# Mutational analysis of a minibinder against a hemerythrin-like protein

The target is a hemerythrin-like domain-containing protein from Flavobacteriales.

Target sequence: MKRNENLIPLSRDHHFGLLCSWKIRQGIKKDISYDRIKNYINHYWEENLSRHFEIEDIVLPETENNSLQVQMEKEHIEIKKLLKSINNSNDKKLLGDFADALRNHIRFEERMYFPHLEEYLTDEKMNEIGHQLNQIHQKEEDSYDDEFWK

Starting binder sequence: SLLSRYIDYEIFEEQLYQGVTFIYEGGGNESDAEEFAEDLLEAFVEDEEIVEELKEEVMEEVAEIIEELKRR

Structure prediction before any mutation:
């Protein structure tokens, strides 16, 4: 299966999301303090993930009776809600829940949602998405000083 | 390759190489890289039987990347 070229920028973002999930799980495994992992999660959110979600919400077109789009939006809301809980708690379970939610959301988009868009949308609409992404998408980067996962 | 039959080989290979390199150069071991590689494969492939068929090839690629990094 080949990912439509017009979706590749978003699919590349997912690489960094999977790394984020892995880094959190490494921190939990290494018994790294809650605050150090939380600070990384907020960094990743502010520098990458918030923009990625915003782009998906704006650029990917609404389709009638599209339960997958509803699921995508719901999962974005749930991840934001987890982040808020993480910022107001010391419960390490929330960190693992965030890592799992992010990984599972990426799996949903790559396995279910993006293939649906590739089948459902016309070439013209897919090219429109690609054009919009070319104008507004910024490549994610993975730079953070406190490398606790090492 | 078997991978190219089920996934976009170019983007998967790119992400695998970058992730494994990041982990190994950051002090991770081969097991850490394999954990990431499995997550990556499972993000692209839903069918568990196909995932199991692909794991051997993916882990061979992880080992090859690490061997290359050791030579640097």

All structures and changes in binding described here are computational predictions, not measurements.

## 1. p.Phe36Met

Phe36, in the binder's third helix, rests against target Leu18 and Leu19. With methionine in its place, the design is predicted to bind worse, so the starting sequence remains the parent, the best design so far. Met36 only grazes Leu19, suggesting that a thin, flexible chain covers these leucines less well than an aromatic ring.

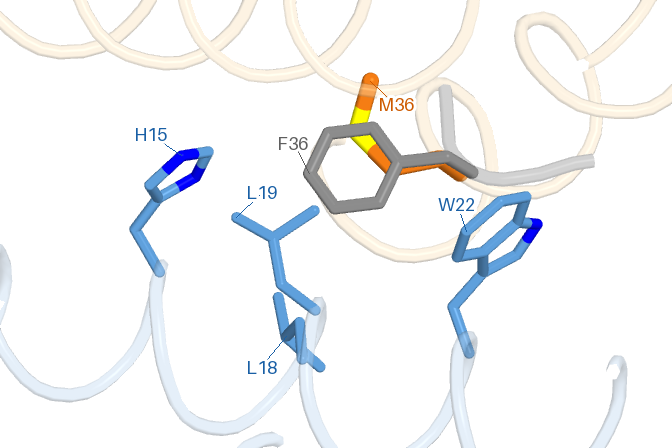
Binder p.Phe36Met near target His15, Leu18, Leu19 and Trp22, with the old side chain in gray, the new in orange and target residues in blue. In every panel, a dashed line is a polar contact in that particular model; the text counts only contacts that most of the models share.

## 2. p.Ile7Val

Ile7 lies in a binder loop, in marginal contact with target Met1. Shortening it to valine brings a large predicted gain, and this variant becomes the parent. Val7 is just as peripheral, but binder Ser4 gains a backbone-to-backbone hydrogen bond with Met1. The smaller side chain may let the two chains settle closer together.

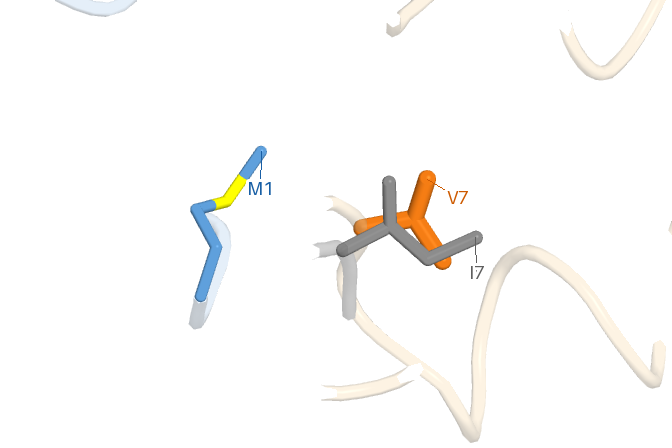
Binder p.Ile7Val beside target Met1.

## 3. p.Asp32Ile

In the binder's third helix, Asp32 lies against target Trp22. Isoleucine leaves predicted binding about the same and is not kept. Ile32 meets the same ring, while binder Glu35 loses its packing there, so any benefit of the nonpolar contact may be offset.

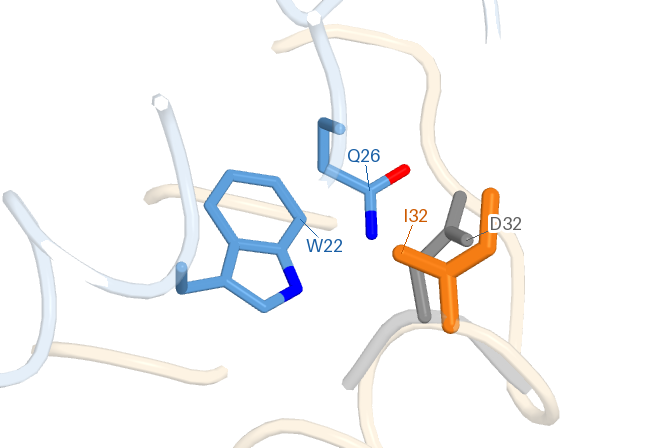
Binder p.Asp32Ile with target Trp22 and Gln26.

## 4. p.Ile23His

Ile23 contacts target Trp22 from the binder's second helix. Histidine here is predicted to destabilize the complex severely, and the parent stands. His23 still meets Trp22, so the contacts alone do not explain the loss. Partly burying a polar ring in place of a hydrocarbon may be costly.

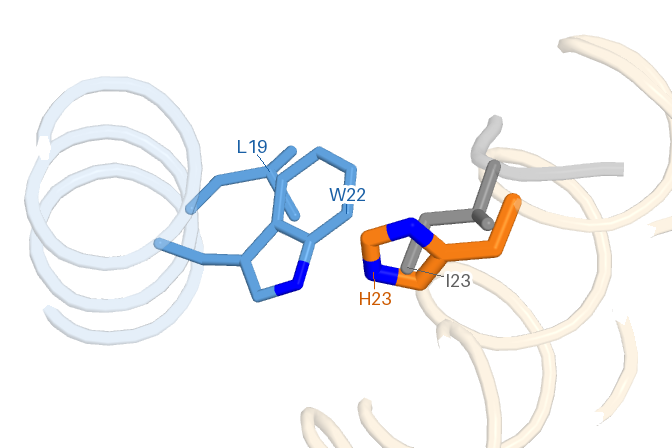
Binder p.Ile23His with target Leu19 and Trp22.

## 5. p.Asp32Pro + p.Phe44Tyr

Both mutations fall in the binder's third helix, where Asp32 touches target Trp22 and Phe44 touches target Glu110. The pair is expected to enhance affinity and is carried forward.

Both contacts persist, the Pro32 backbone adds a hydrogen bond to Trp22, and binder Glu35 gains one to target Gln26. Proline often suits the first turn of a helix and may help position this one, although neither mutation is tested alone.

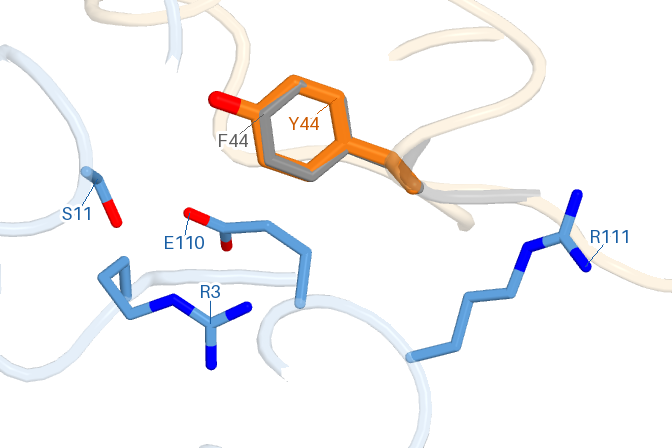
Binder p.Phe44Tyr among target Arg3, Ser11, Glu110 and Arg111.

## 6. p.Glu10Asp + p.Gln18Asn

Glu10 and Gln18, in the binder's second helix, only brush target Lys2 and His15, respectively. Shortening each by one methylene makes little predicted difference, and the parent is retained. Asp10 forms a salt bridge with Lys2, while Asn18 stays marginal. The new ion pair may add little because water competes for its charges.

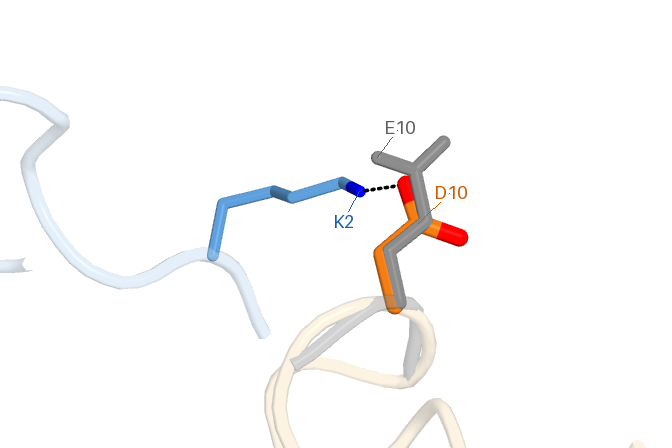
Binder p.Glu10Asp beside target Lys2.

## 7. p.Asp8Tyr + p.Tyr44Ile

Binder loop residue Asp8 hydrogen-bonds to the backbones of target Met1 and Arg3, nestles against Lys2 and Arg3, and forms a salt bridge with Lys2. Binder Tyr44 rests on target Glu110. Replacing both causes a large predicted loss, and the pair is discarded.

The binder can no longer be placed reliably, so its new contacts are unknown. Removing a compact acid from the target's basic N-terminus is a plausible cause, but losing the ring at binder position 44 could contribute.

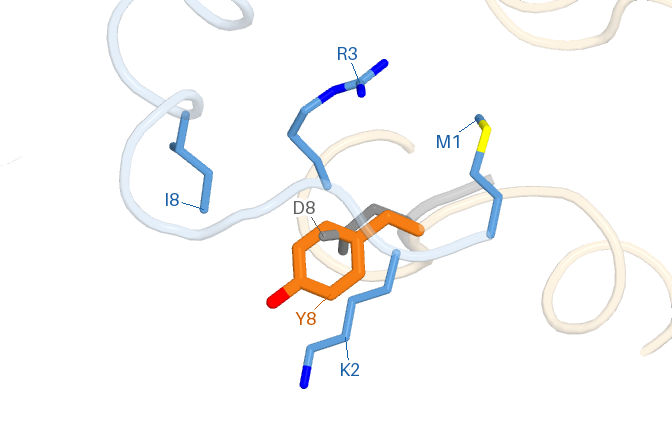
Binder p.Asp8Tyr with target Met1, Lys2, Arg3 and Ile8.

## 8. p.Ile23Val + p.Leu40Gly

In this parent, binder Ile23 contacts target Leu19 and Trp22, while Leu40 of the binder's third helix skims target Leu18. The double mutant is predicted to bind far worse and is dropped.

Val23 retains only Trp22. Binder Pro32 loses its packing and hydrogen bond with that tryptophan, and binder Glu35 its bond to target Gln26. Glycine may loosen the third helix, though its effect is not separated from that of valine.

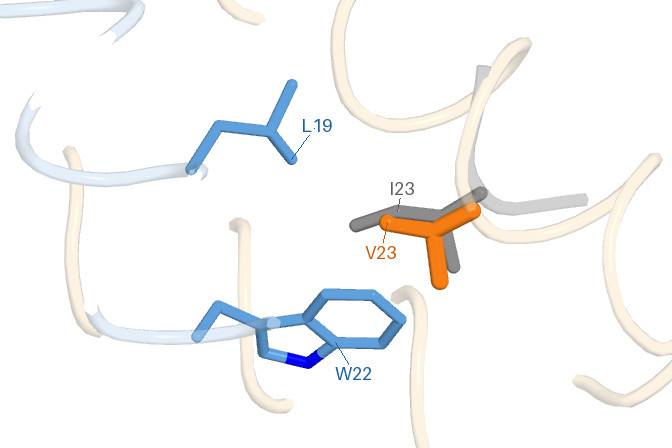
Binder p.Ile23Val with target Leu19 and Trp22.

## 9. p.Asp8Glu + p.Leu40Asn

This trial lengthens binder Asp8, which engages target Met1, Lys2 and Arg3, and puts a polar amide at binder Leu40, on the fringe of target Leu18. The combination is expected to reduce affinity sharply and is not adopted.

No dependable bound arrangement emerges. Since glutamate preserves the charge, the cause may be its extra reach, the loss of a nonpolar, helix-favoring leucine, or both.

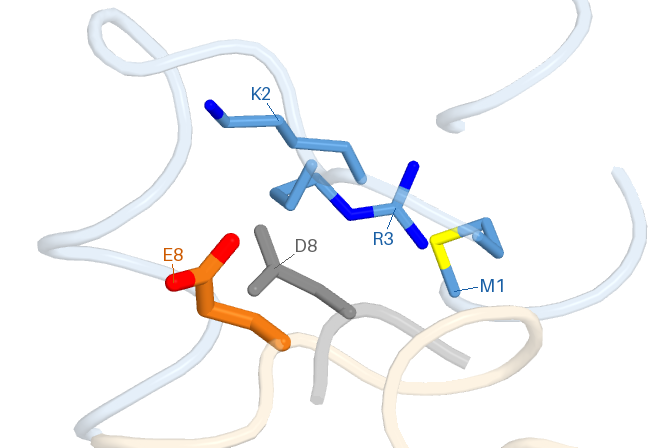
Binder p.Asp8Glu with target Met1, Lys2 and Arg3.

## 10. p.Ile23Ala

Binder Ile23, lying against target Leu19 and Trp22, is trimmed to alanine. Predicted affinity is essentially unchanged, and the parent stays. Ala23 keeps only the Trp22 contact, while binder Phe22 gains packing on Trp22 and loses it on target Asp142. This neighbor may compensate for the missing bulk, and a small nonpolar residue appears easier to accommodate than histidine.

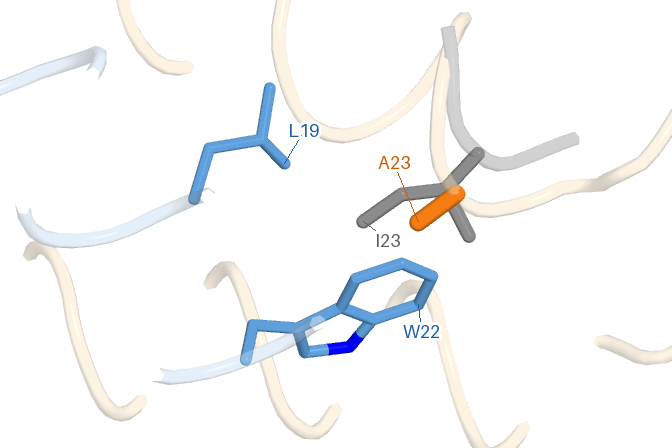
Binder p.Ile23Ala with target Leu19 and Trp22.

## 11. p.Val7Tyr + p.Ile23Tyr

Tyrosine replaces both binder Val7, which scarcely reaches target Met1, and binder Ile23, which contacts target Leu19 and Trp22. The change is predicted to destabilize the complex greatly and is rejected. The binder's placement is too uncertain to assign contacts. Both positions accept smaller residues, so crowding at either is a reasonable inference.

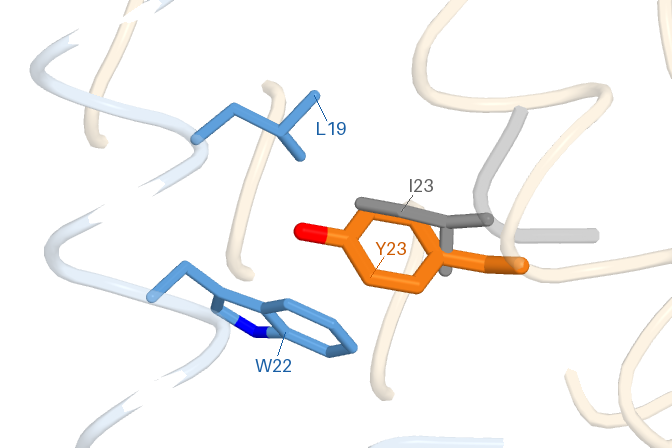
Binder p.Ile23Tyr with target Leu19 and Trp22.

## 12. p.Glu46Ser

Glu46, in the loop after the binder's third helix, leans on target Arg111. The serine variant is predicted to bind about as well as the parent and does not replace it. Ser46 maintains the contact, which suggests that neither length nor negative charge is essential here.

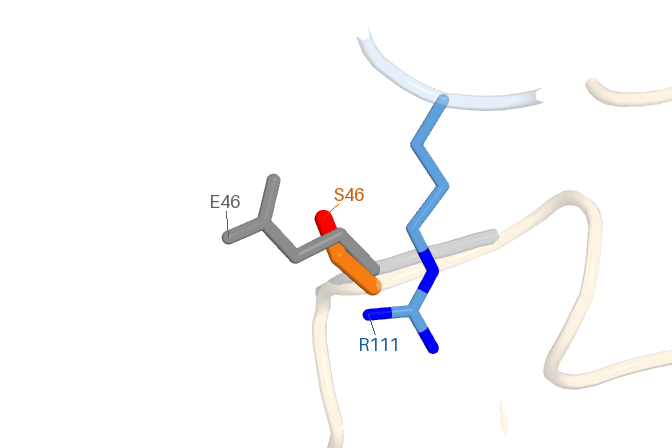
Binder p.Glu46Ser beside target Arg111.

## 13. p.Val45Glu

In the same binder loop, Val45 hydrogen-bonds through its backbone to target Arg111. Glutamate produces a large predicted loss, so valine stays.

The local bond survives, but binder Ser4 loses its backbone bond to target Met1, and binder Asp8 its salt bridge to target Lys2. These indirect effects suggest that valine helps maintain the binder's shape or orientation.

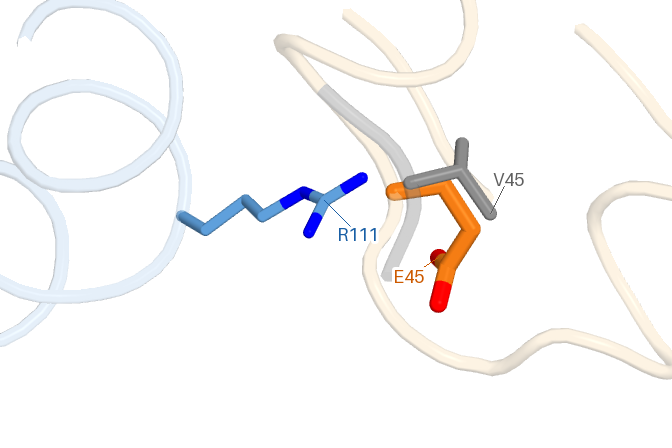
Binder p.Val45Glu beside target Arg111.

## 14. p.Ile11Leu + p.Gly28Leu

Ile11, in the binder's second helix, contacts target Ile8, whereas Gly28, in the following binder loop, has no consistent target partner. Leucine at both positions is predicted to stabilize the complex, giving a new parent.

Leu28 packs against target Trp22 and Lys150, and the backbone of binder Gln15 gains a hydrogen bond to target His15. Leu11 only brushes target Arg3, Ile8, Ser11 and Arg12. Added nonpolar coverage of Trp22 is an attractive explanation, but the credit belongs to the pair.

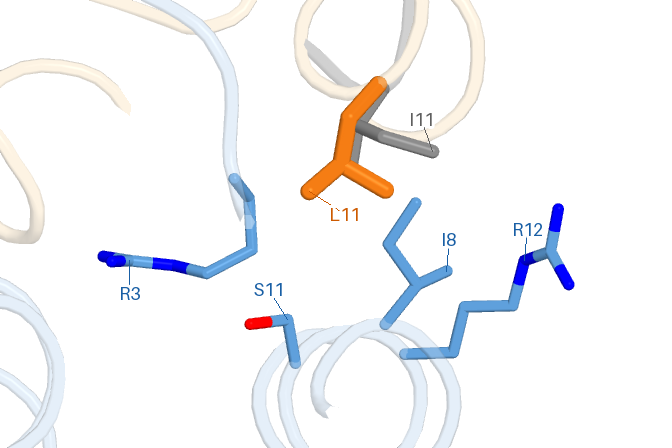
Binder p.Ile11Leu among target Arg3, Ile8, Ser11 and Arg12.

## 15. p.Val45Tyr

Binder Val45, with its backbone bond to target Arg111, now becomes tyrosine. This is expected to reduce affinity greatly, and the parent is kept.

The bond again persists, but binder Gln15 loses its hydrogen bond to target His15, and binder Ala43 its packing on target Leu18. As with glutamate, a larger replacement seems to disturb an arrangement that compact valine supports.

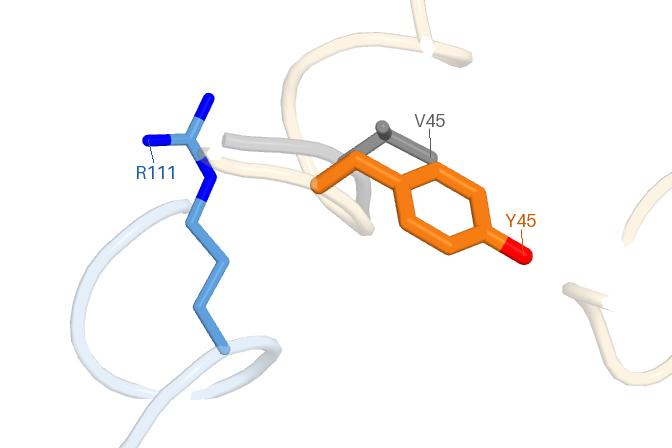
Binder p.Val45Tyr beside target Arg111.

## 16. p.Phe22Ser + p.Gly26Ser

In the binder's second helix, Phe22 lies against target Leu19, Lys23 and Trp149, and Gly26 grazes target Lys150. Two serines leave predicted binding roughly level and are not carried forward.

Ser22 hydrogen-bonds to target Asp142, and Ser26 to Trp149. Binder Glu14, Gln18 and Ile23 gain interactions with target Arg12, His15 and Leu19, respectively, while binder Gln15 and Pro32 lose backbone hydrogen bonds and binder Phe36 loses its packing on His15. The new interactions appear to balance those given up.

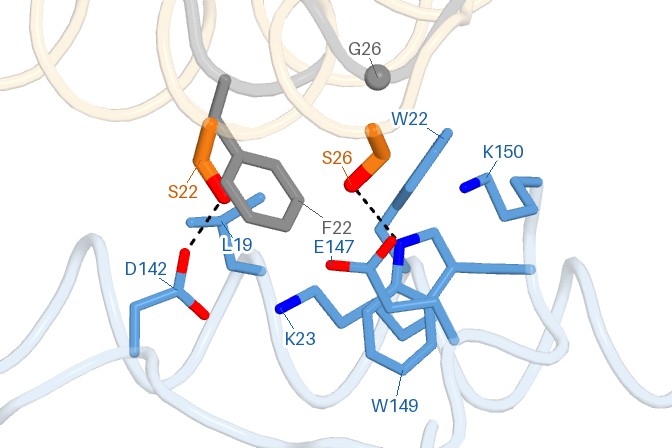
Binder p.Phe22Ser + p.Gly26Ser with target residues including Leu19, Lys23, Asp142, Trp149 and Lys150.

## 17. p.Ile23Gln + p.Glu46Asp

Binder Ile23 sits against target Trp22, and binder Glu46 against target Arg111. With glutamine and aspartate there, the design is predicted to bind much worse and is set aside.

Both contacts remain, and binder Leu11 gains packing on target Arg3. However, binder Gln15 and Pro32 lose their backbone bonds to target His15 and Trp22, and binder Phe36 no longer packs against Trp22. Polarity at position 23 is the likelier cause, given the histidine result and the tolerance of Ser46, though aspartate is not tested alone.

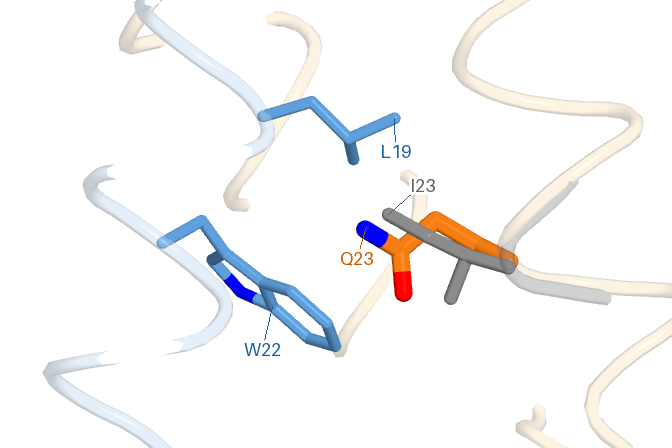
Binder p.Ile23Gln with target Leu19 and Trp22.

## 18. p.Glu30Ile + p.Pro32Asn

Early in the binder's third helix, Glu30 makes no lasting target contact, while Pro32 touches and hydrogen-bonds to target Trp22. Mutating both is predicted to be about neutral, leaving the parent in place. Ile30 remains off the interface, and Asn32 keeps the packing without the bond. Binder Glu35 gains a hydrogen bond to Trp22, which may compensate.

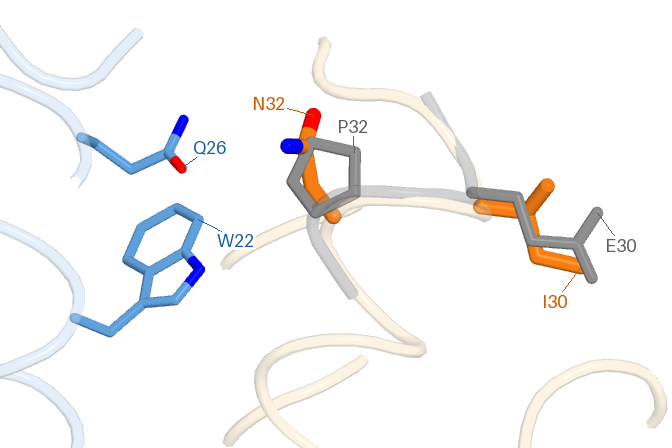
Binder p.Glu30Ile + p.Pro32Asn with target Trp22 and Gln26.

## The final design and what the predictions favor

The best design is the parent established in trial 14. It carries p.Ile7Val + p.Ile11Leu + p.Gly28Leu + p.Asp32Pro + p.Phe44Tyr and is predicted to bind far better than the starting design.

Final binder sequence: SLLSRYVDYELFEEQLYQGVTFIYEGGLNESPAEEFAEDLLEAYVEDEEIVEELKEEVMEEVAEIIEELKRR

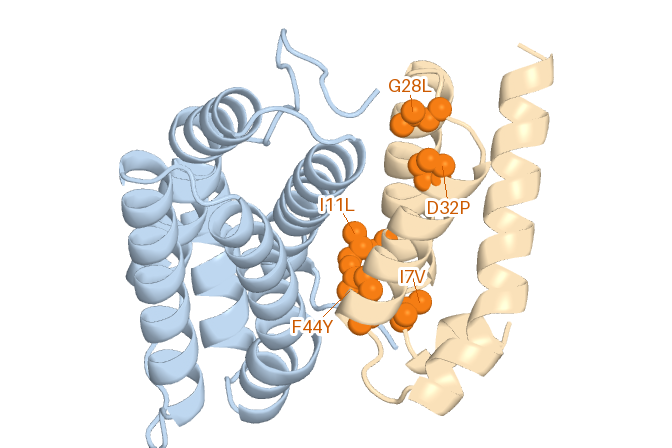
The final complex, with the target in pale blue, the binder in pale orange and side chains that differ from the start as orange spheres.

The predictions favor nonpolar coverage of target Leu18, Leu19 and Trp22. The binder supplies this with an aromatic ring at position 36 and an aliphatic residue at 23, where alanine suffices. Leu28 and Pro32 also cover Trp22, although each arrives with a second mutation. Binder positions 32 and 46 tolerate other side chains, and Phe22 can give way to hydrogen-bonding serine when Ser26 accompanies it.

Around this patch, the favored design meets basic target residues with acids: binder Asp8 and Glu10 pair with target Lys2, Glu14 with Arg12, Glu35 with Arg25 and Lys29, Asp39 with Arg25 and Arg103, and Glu42 with Arg107. Most of these pairs are not individually tested. Backbone hydrogen bonds link binder Ser4 and Asp8 to target Met1, and binder Glu42 and Val45 to target Arg111.

Within the binder, the predictions favor compact valine at positions 7 and 45 and, on the evidence of double mutants only, keeping Asp8 and Leu40. They argue against methionine at 36, polar or bulky side chains at 23, and large or charged replacements at 45, even when the local contact survives.